Mutating a minibinder against a bacterial glutaredoxin

Target glutaredoxin: MKIQIYTTQICPFCTAAKQLLSSKALPFDEIKVDNNPNLRAEMERLSGQYTVPQIWVSGSHVGGYTDLVECDRSGRLDAMLDD

Starting binder: SRLSRSELRRAARRLVRLWRRLIRLVKRIIRRRGDRHDLEGLEFMLMDMRASVREFEKLFDDAMERGDEEAAQQYIELFEKARRKVERALRRLQ

Structure prediction before any mutation:
Amino acid sequence: MKIQIYTTQICPFCTAAKQLLSSKALPFDEIKVDNNPNLRAEMERLSGQYTVPQIWVSGSHVGGYTDLVECDRSGRLDAMLDD
Amino acid sequence: SRLSRSELRRAARRLVRLWRRLIRLVKRIIRRRGDRHDLEGLEFMLMDMRASVREFEKLFDDAMERGDEEAAQQYIELFEKARRKVERALRRLQ
């Protein structure tokens, strides 16, 4: 899928990020990093960030929840998906 | 339906205080366990919780600054729901 999100089970804004994507009918792959230090290290290597959530759209790193909200509000999210 | 601006700010401050108490609880659990088998997962949870407080404060403050009190109230509700989820998870560790 065009969207990937790294999450944990108890992540406060991972639920909010998924709800935003679902509200726009956007499918995504969820990558759960609970008790998985290798996946968390890979997320850090790819994003430069050690915390969840982390979101990619069409291969481009968007960031965390705050970044996704700004990306959606600006119209950039829809533009990225049109590519 | 409508909390005043002062009511919204009070609710946000209360919610941040509750989250900070949960953060202190995680720190205590980490200290008690020392070098036990799930310590790395707890350290990541602590980092994620701290980041979530910062994100909430930014989102809430931005919404209040632009006069979007509906969004501010929605952020409170999301952060409160997340707090309950974290609290349930921590009970399983005690």

All structures and binding effects described here were computed, and none was measured.

The first candidate carried K58M and F79K. Binder K58 had rested on target T66, and F79 on target F13. Predicted binding deteriorated, and the starting binder remained the running best. M58 found no steady partner, K79 only grazed target P12, and binder K85 lost its hydrogen bond to the target Q9 backbone. Giving up an aromatic contact for a charged side chain probably contributed.

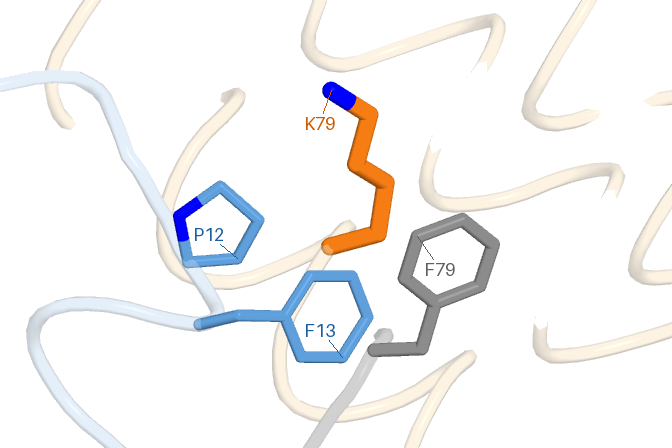
F79K near target P12 and F13, with the old side chain gray, the new one orange and target residues blue. Dashes in these pictures mark polar contacts in a single prediction; a bond that most other predictions lack is treated as absent in the text.

The next candidate combined R2N, K27R, E55M and K85E. R2 and K27 had no steady contacts. E55 had touched target F13 and hydrogen-bonded to Y65 and T66, while K85 had bonded to the target Q9 backbone. Predicted binding was on par with that of the running best, which was retained. M55 lay against the same target residues without hydrogen bonds, and E85 brushed target I10. Nonpolar packing could apparently stand in for polar bonds at 55.

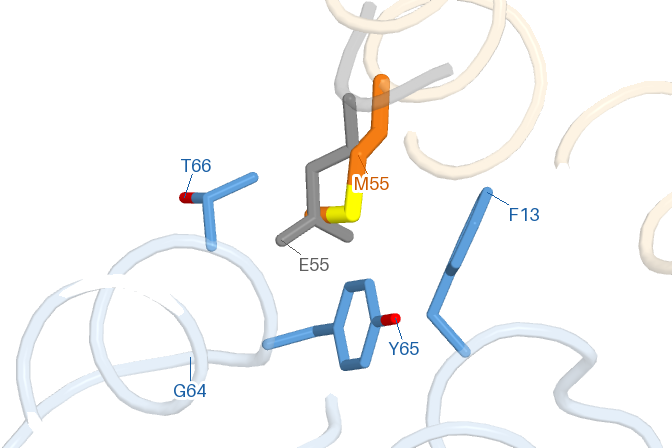
E55M beside target F13, Y65 and T66.

D48K, A51L, F56Y and L59M followed. D48 had formed a salt bridge with target R40 and a hydrogen bond to the V52 backbone. A51, F56 and L59 had touched target T51, F13 and Y65, respectively. The complex was predicted to be far looser, and the mutations were dropped. No reliable binding arrangement emerged. Lysine at 48 would face a like charge in target R40, one plausible cause.

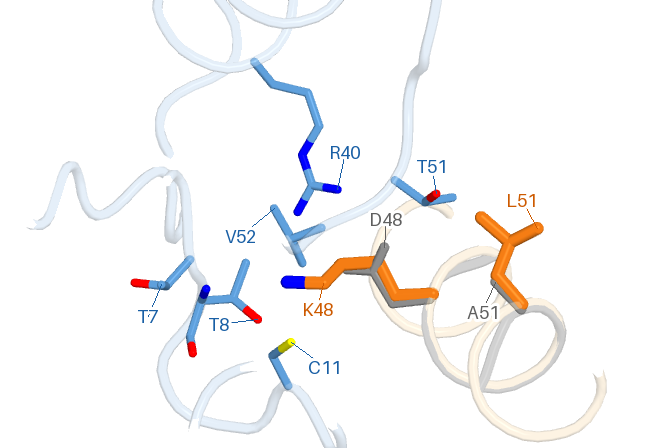
D48K and A51L laid onto the earlier design's pose, near target R40, T51 and V52.

Next came W19Q, G41E, E55L and D61R. W19 had touched target P12, G41 had grazed N35, and E55 had held F13, Y65 and T66. D61 had no steady partner. This binder was expected to bind much more tightly and became the running best. E41 lay against target N35 and hydrogen-bonded to its backbone, despite the like charge of target D34 nearby. L55 met target F13, binder L78 gained target T15, and Q19 and R61 made no lasting contacts. The new hydrogen bond and a nonpolar neighbor for F13 may both have helped.

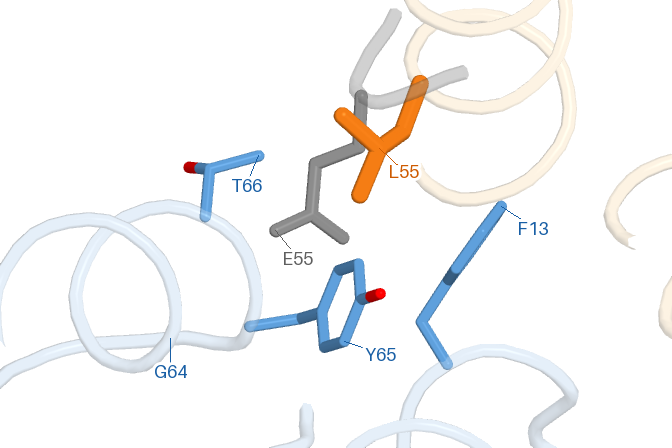
E55L with target F13, Y65 and T66.

L59A and A82R were then tried. L59 had leaned on target F13 and Y65, and A82 on target P12. Predicted binding deteriorated sharply, so neither was kept. The model could not place the binder with confidence. Alanine would reach less of the aromatic patch, while arginine might not fit where a methyl group had met P12.

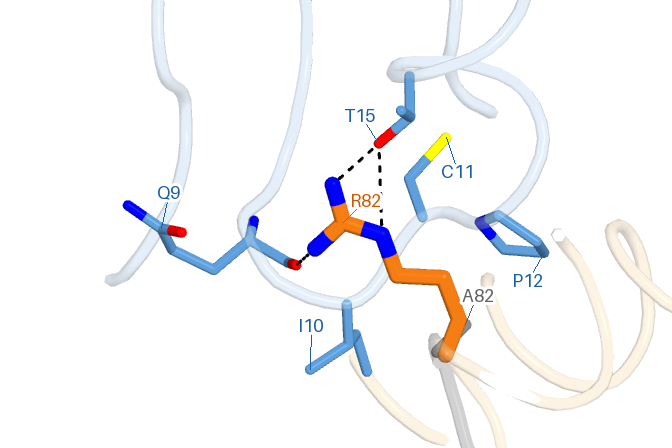
A82R near target I10, C11 and P12.

Another candidate paired M47R with V86A. M47 had touched target Y50, and V86 target I10. Predicted binding was better than that of the running best, and both mutations were carried forward. R47 kept Y50 and added a salt bridge to target E44, whereas A86 only skimmed I10 and binder A51 largely lost target T51. The likely benefit was arginine's ability to lie along a ring while reaching an acid, though it was not tested alone.

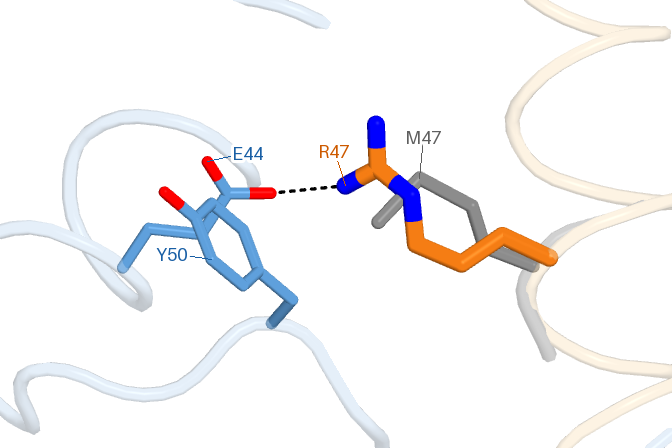
M47R with target E44 and Y50.

E40V, R47V, L78E and F79L were applied together. Binder E40 had touched target P37, and R47 target E44 and Y50. L78 had covered target T15 and A16, and F79 now sat on P12. The modelled complex was much looser, and the candidate was set aside. V40, V47 and L79 kept their packing partners, but the salt bridge to E44 vanished, E78 lost A16, and binder K85 left target I10. Those losses probably outweighed a new contact between binder M45 and I10.

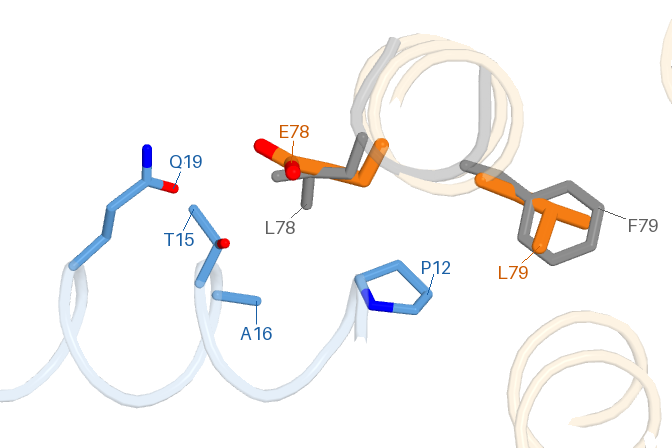
L78E and F79L near target P12, T15 and A16.

The following candidate bore E41K, D48K, L59M and A86L. E41 had bonded to target N35 close to D34, and D48 had paired with R40. L59 had touched target F13, Y65 and T66, and A86 had grazed I10. The binder was expected to bind far less tightly and was discarded. Its placement was uncertain. Turning both acids into lysines near target R40 may have replaced attraction with repulsion.

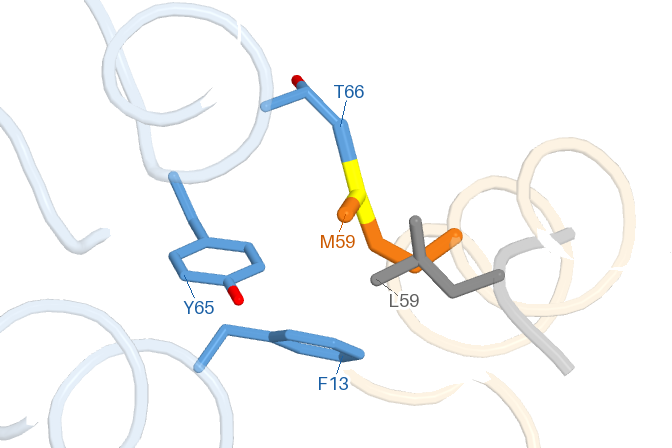
L59M beside target F13, Y65 and T66.

R47F, S52D, F56I and A82L came next. R47 had engaged target E44 and Y50, F56 had met F13, and S52 and A82 had both touched P12. Predicted binding fell steeply, leaving the running best unchanged. No dependable complex was obtained, so the cause remained open. Crowding at 82 and loss of the salt bridge at 47 were both possible.

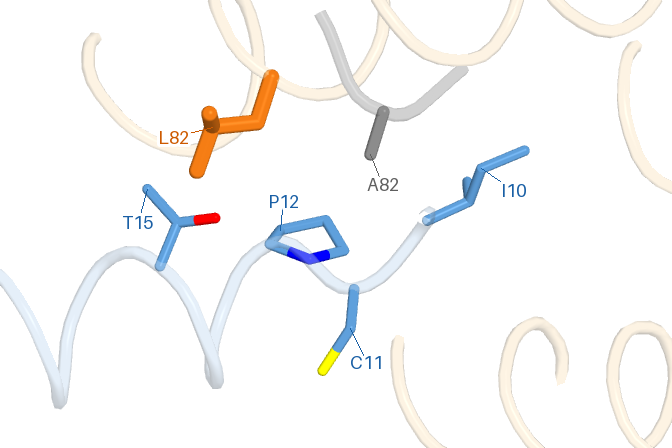
A82L near target I10, C11 and P12.

S52A, F56Y, L78F and A86L were tested next. The old residues had touched target P12 (S52), F13 (F56), T15 and A16 (L78) and, lightly, I10 (A86). Predicted binding was worse than that of the running best, and none was adopted. Yet those contacts all survived, L86 settled onto I10, and F78 also reached target P12 and Q19. The contacts did not explain the decline.

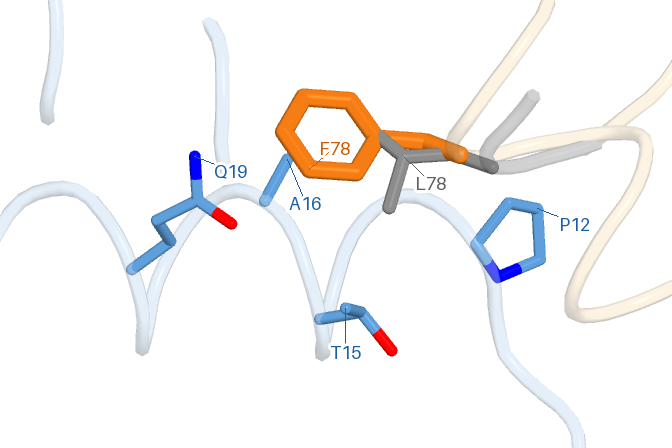
L78F with target P12, T15, A16 and Q19.

A further candidate carried F44Y, R47M, D48T and L59M. Binder F44 had rested on target P37 and R40, R47 on E44 and Y50, and L59 on F13, Y65 and T66. D48 had paired with target R40. The modelled complex was about as tight as the running best, which stayed in place. The salt bridges from 47 and 48 disappeared, but Y44 hydrogen-bonded to the target Y50 backbone and binder E41 took over target R40, perhaps compensating. M59 kept the leucine's contacts, making it an unlikely sole cause of the earlier declines.

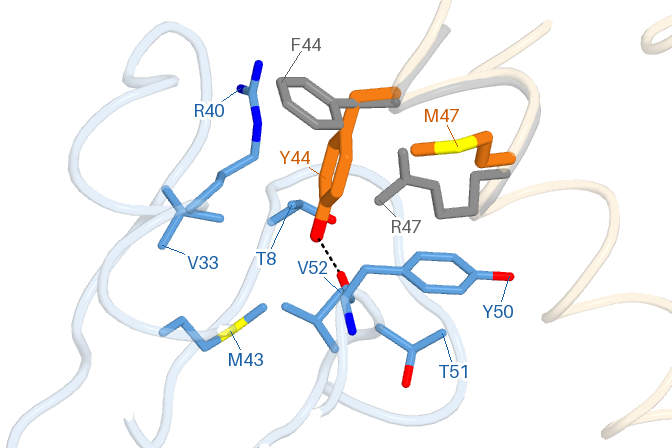
F44Y and R47M near target R40, Y50 and T51.

E40N, E41K, S52T and L55K followed. The original side chains had touched target P37, N35, P12 and F13, respectively. The binder was predicted to bind much less tightly and was not kept. The model settled on no convincing arrangement. Lysine at 55 would put a charge against the F13 ring, and branched threonine might crowd P12, but neither effect was isolated.

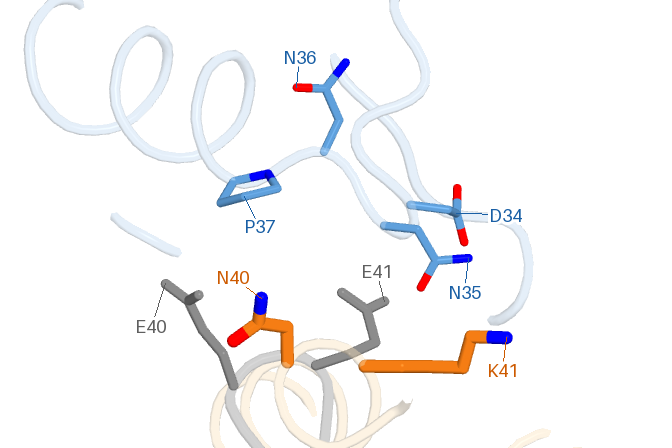
E41K and E40N near target D34, N35 and P37.

The next set was E40P, R47K, L78V and A82V. E40 had touched target P37, R47 had held E44 and Y50, L78 had met T15 and A16, and A82 had met P12. Predicted binding deteriorated, and the running best stood. P40 left P37, K47 made no salt bridge, and V78 traded A16 for P12. V82 spread across target I10, C11 and P12, while binder E41 replaced D48 as the partner of target R40. The extra bulk at 82 may have shifted the binder.

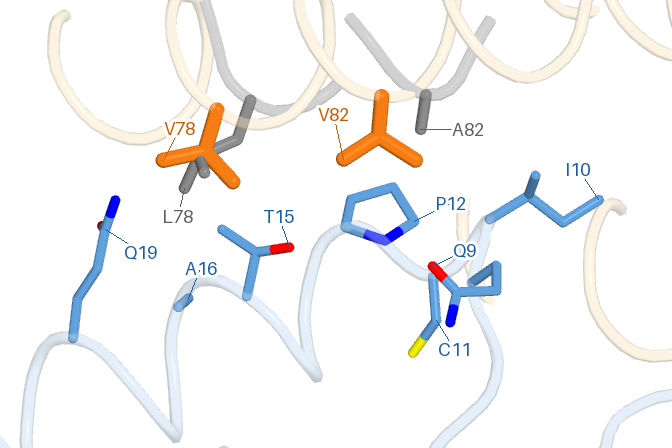
L78V and A82V near target P12, T15 and A16.

E40W, A51H, S52L and F79K were combined next. E40 had touched target P37, A51 had skimmed T51, and S52 and F79 had lain against P12. Predicted binding was far worse than that of the running best, so all were dropped. The binder could not be positioned reliably. Larger side chains at 51 and 52 may have held the helix away from the target.

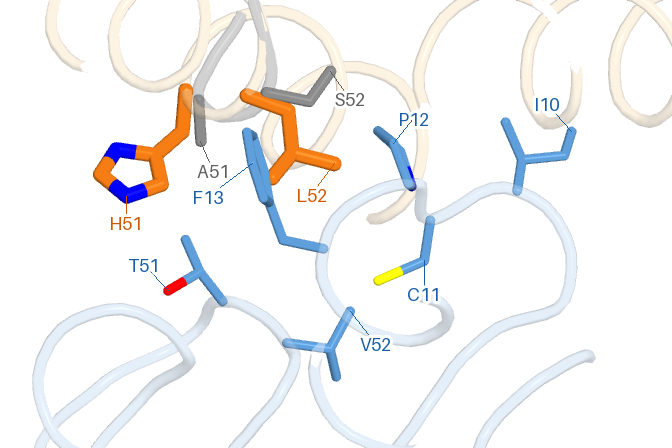
S52L and A51H near target P12, F13 and T51.

S52V and A82M changed two binder residues that both touched target P12. The complex was predicted to be much looser, and the pair was rejected. Both still reached P12, and M82 added target C11. However, binder F79 lost P12, F44 moved from target P37 toward T8 and V33, and target R40 again switched from D48 to E41. This rearrangement suggested too much bulk around P12.

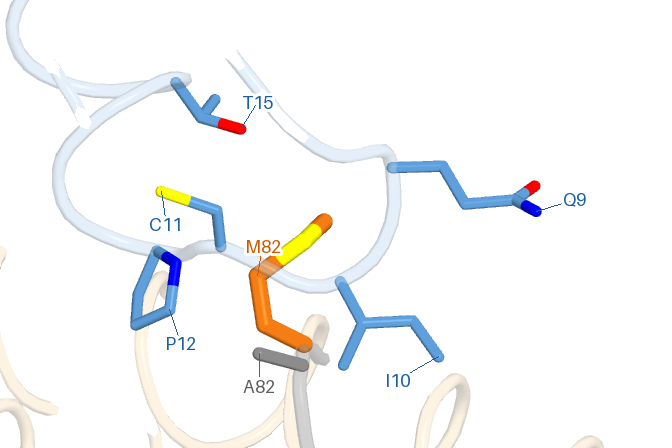
A82M beside target C11 and P12.

Then came L55W, F79L, A82L and A86E. L55 had touched target F13, F79 and A82 had touched P12, and A86 had grazed I10. This binder was expected to bind far less tightly and was set aside. No trustworthy pose was found. Enlarging 82 had again accompanied a decline, although the tryptophan or the acid beside I10 could also have contributed.

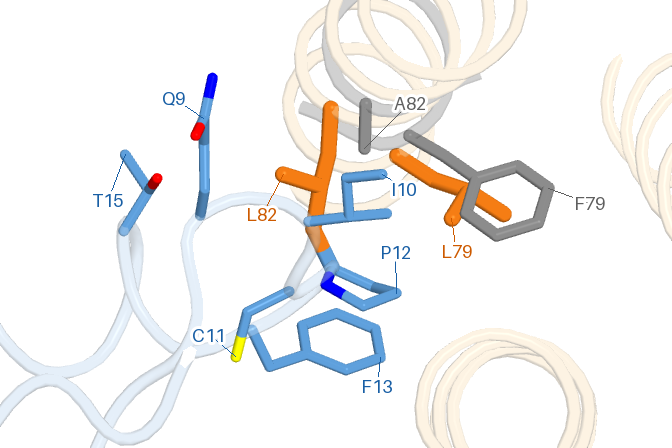
A82L and F79L near target P12 and F13.

S6R, E40L, S52D and K81E were introduced together. S6 and K81 had no steady contacts, while E40 had touched target P37 and S52 target P12. Predicted binding improved, and this candidate became the running best. L40 and D52 kept those partners, and R6 and E81 stayed free of the target. Leucine probably suited the nonpolar proline ring better than glutamate, but the contacts did not identify the cause. Aspartate at 52, earlier part of a losing combination, was evidently tolerated here.

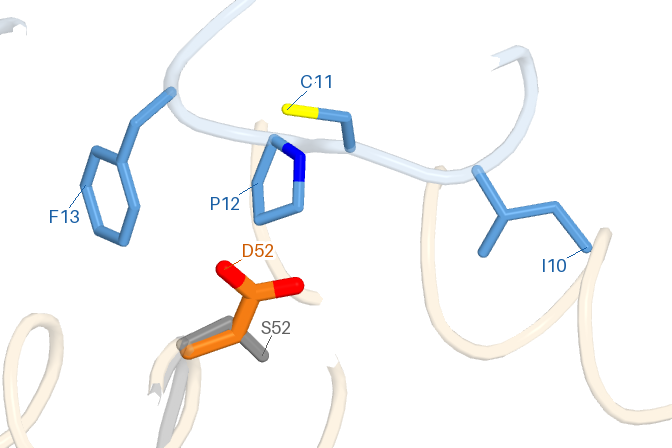
S52D with target P12 and F13.

That candidate was the best overall, with a confidently modelled interface and far better predicted binding than the start. It carried S6R, W19Q, E40L, G41E, M47R, S52D, E55L, D61R, K81E and V86A.

Final binder: SRLSRRELRRAARRLVRLQRRLIRLVKRIIRRRGDRHDLLELEFMLRDMRADVRLFEKLFRDAMERGDEEAAQQYIELFEEARRKAERALRRLQ

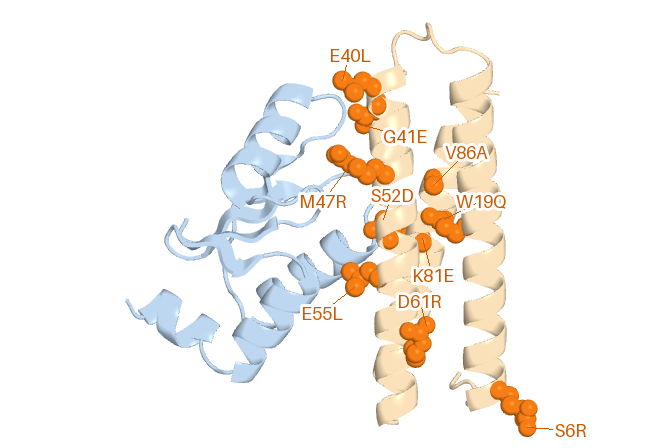
The final complex, with the target pale blue, the binder pale orange and the changed side chains as orange spheres.

The predictions favored a binder whose second and third helices covered the target's nonpolar surface. Binder L55, F56 and L59 met target F13, L59 and Y75 met Y65, and L78 met T15 and A16, while L40 and F44 covered P37. Methionine appeared acceptable at 55 and 59. Beside target P12, the predictions preferred alanine at 82 and serine or aspartate at 52. Among polar contacts, they favored E41 at the target N35 backbone, R47 paired with target E44, and an acid at 48 or 41 facing target R40.

Most mutations came in groups, so the warnings are inferences. The predictions disfavored enlarging 82 or 51, branched nonpolar or threonine side chains at 52, lysine at 41, 48 or 55, and replacing L78 or F79. Additional contacts did not by themselves bring better predicted binding.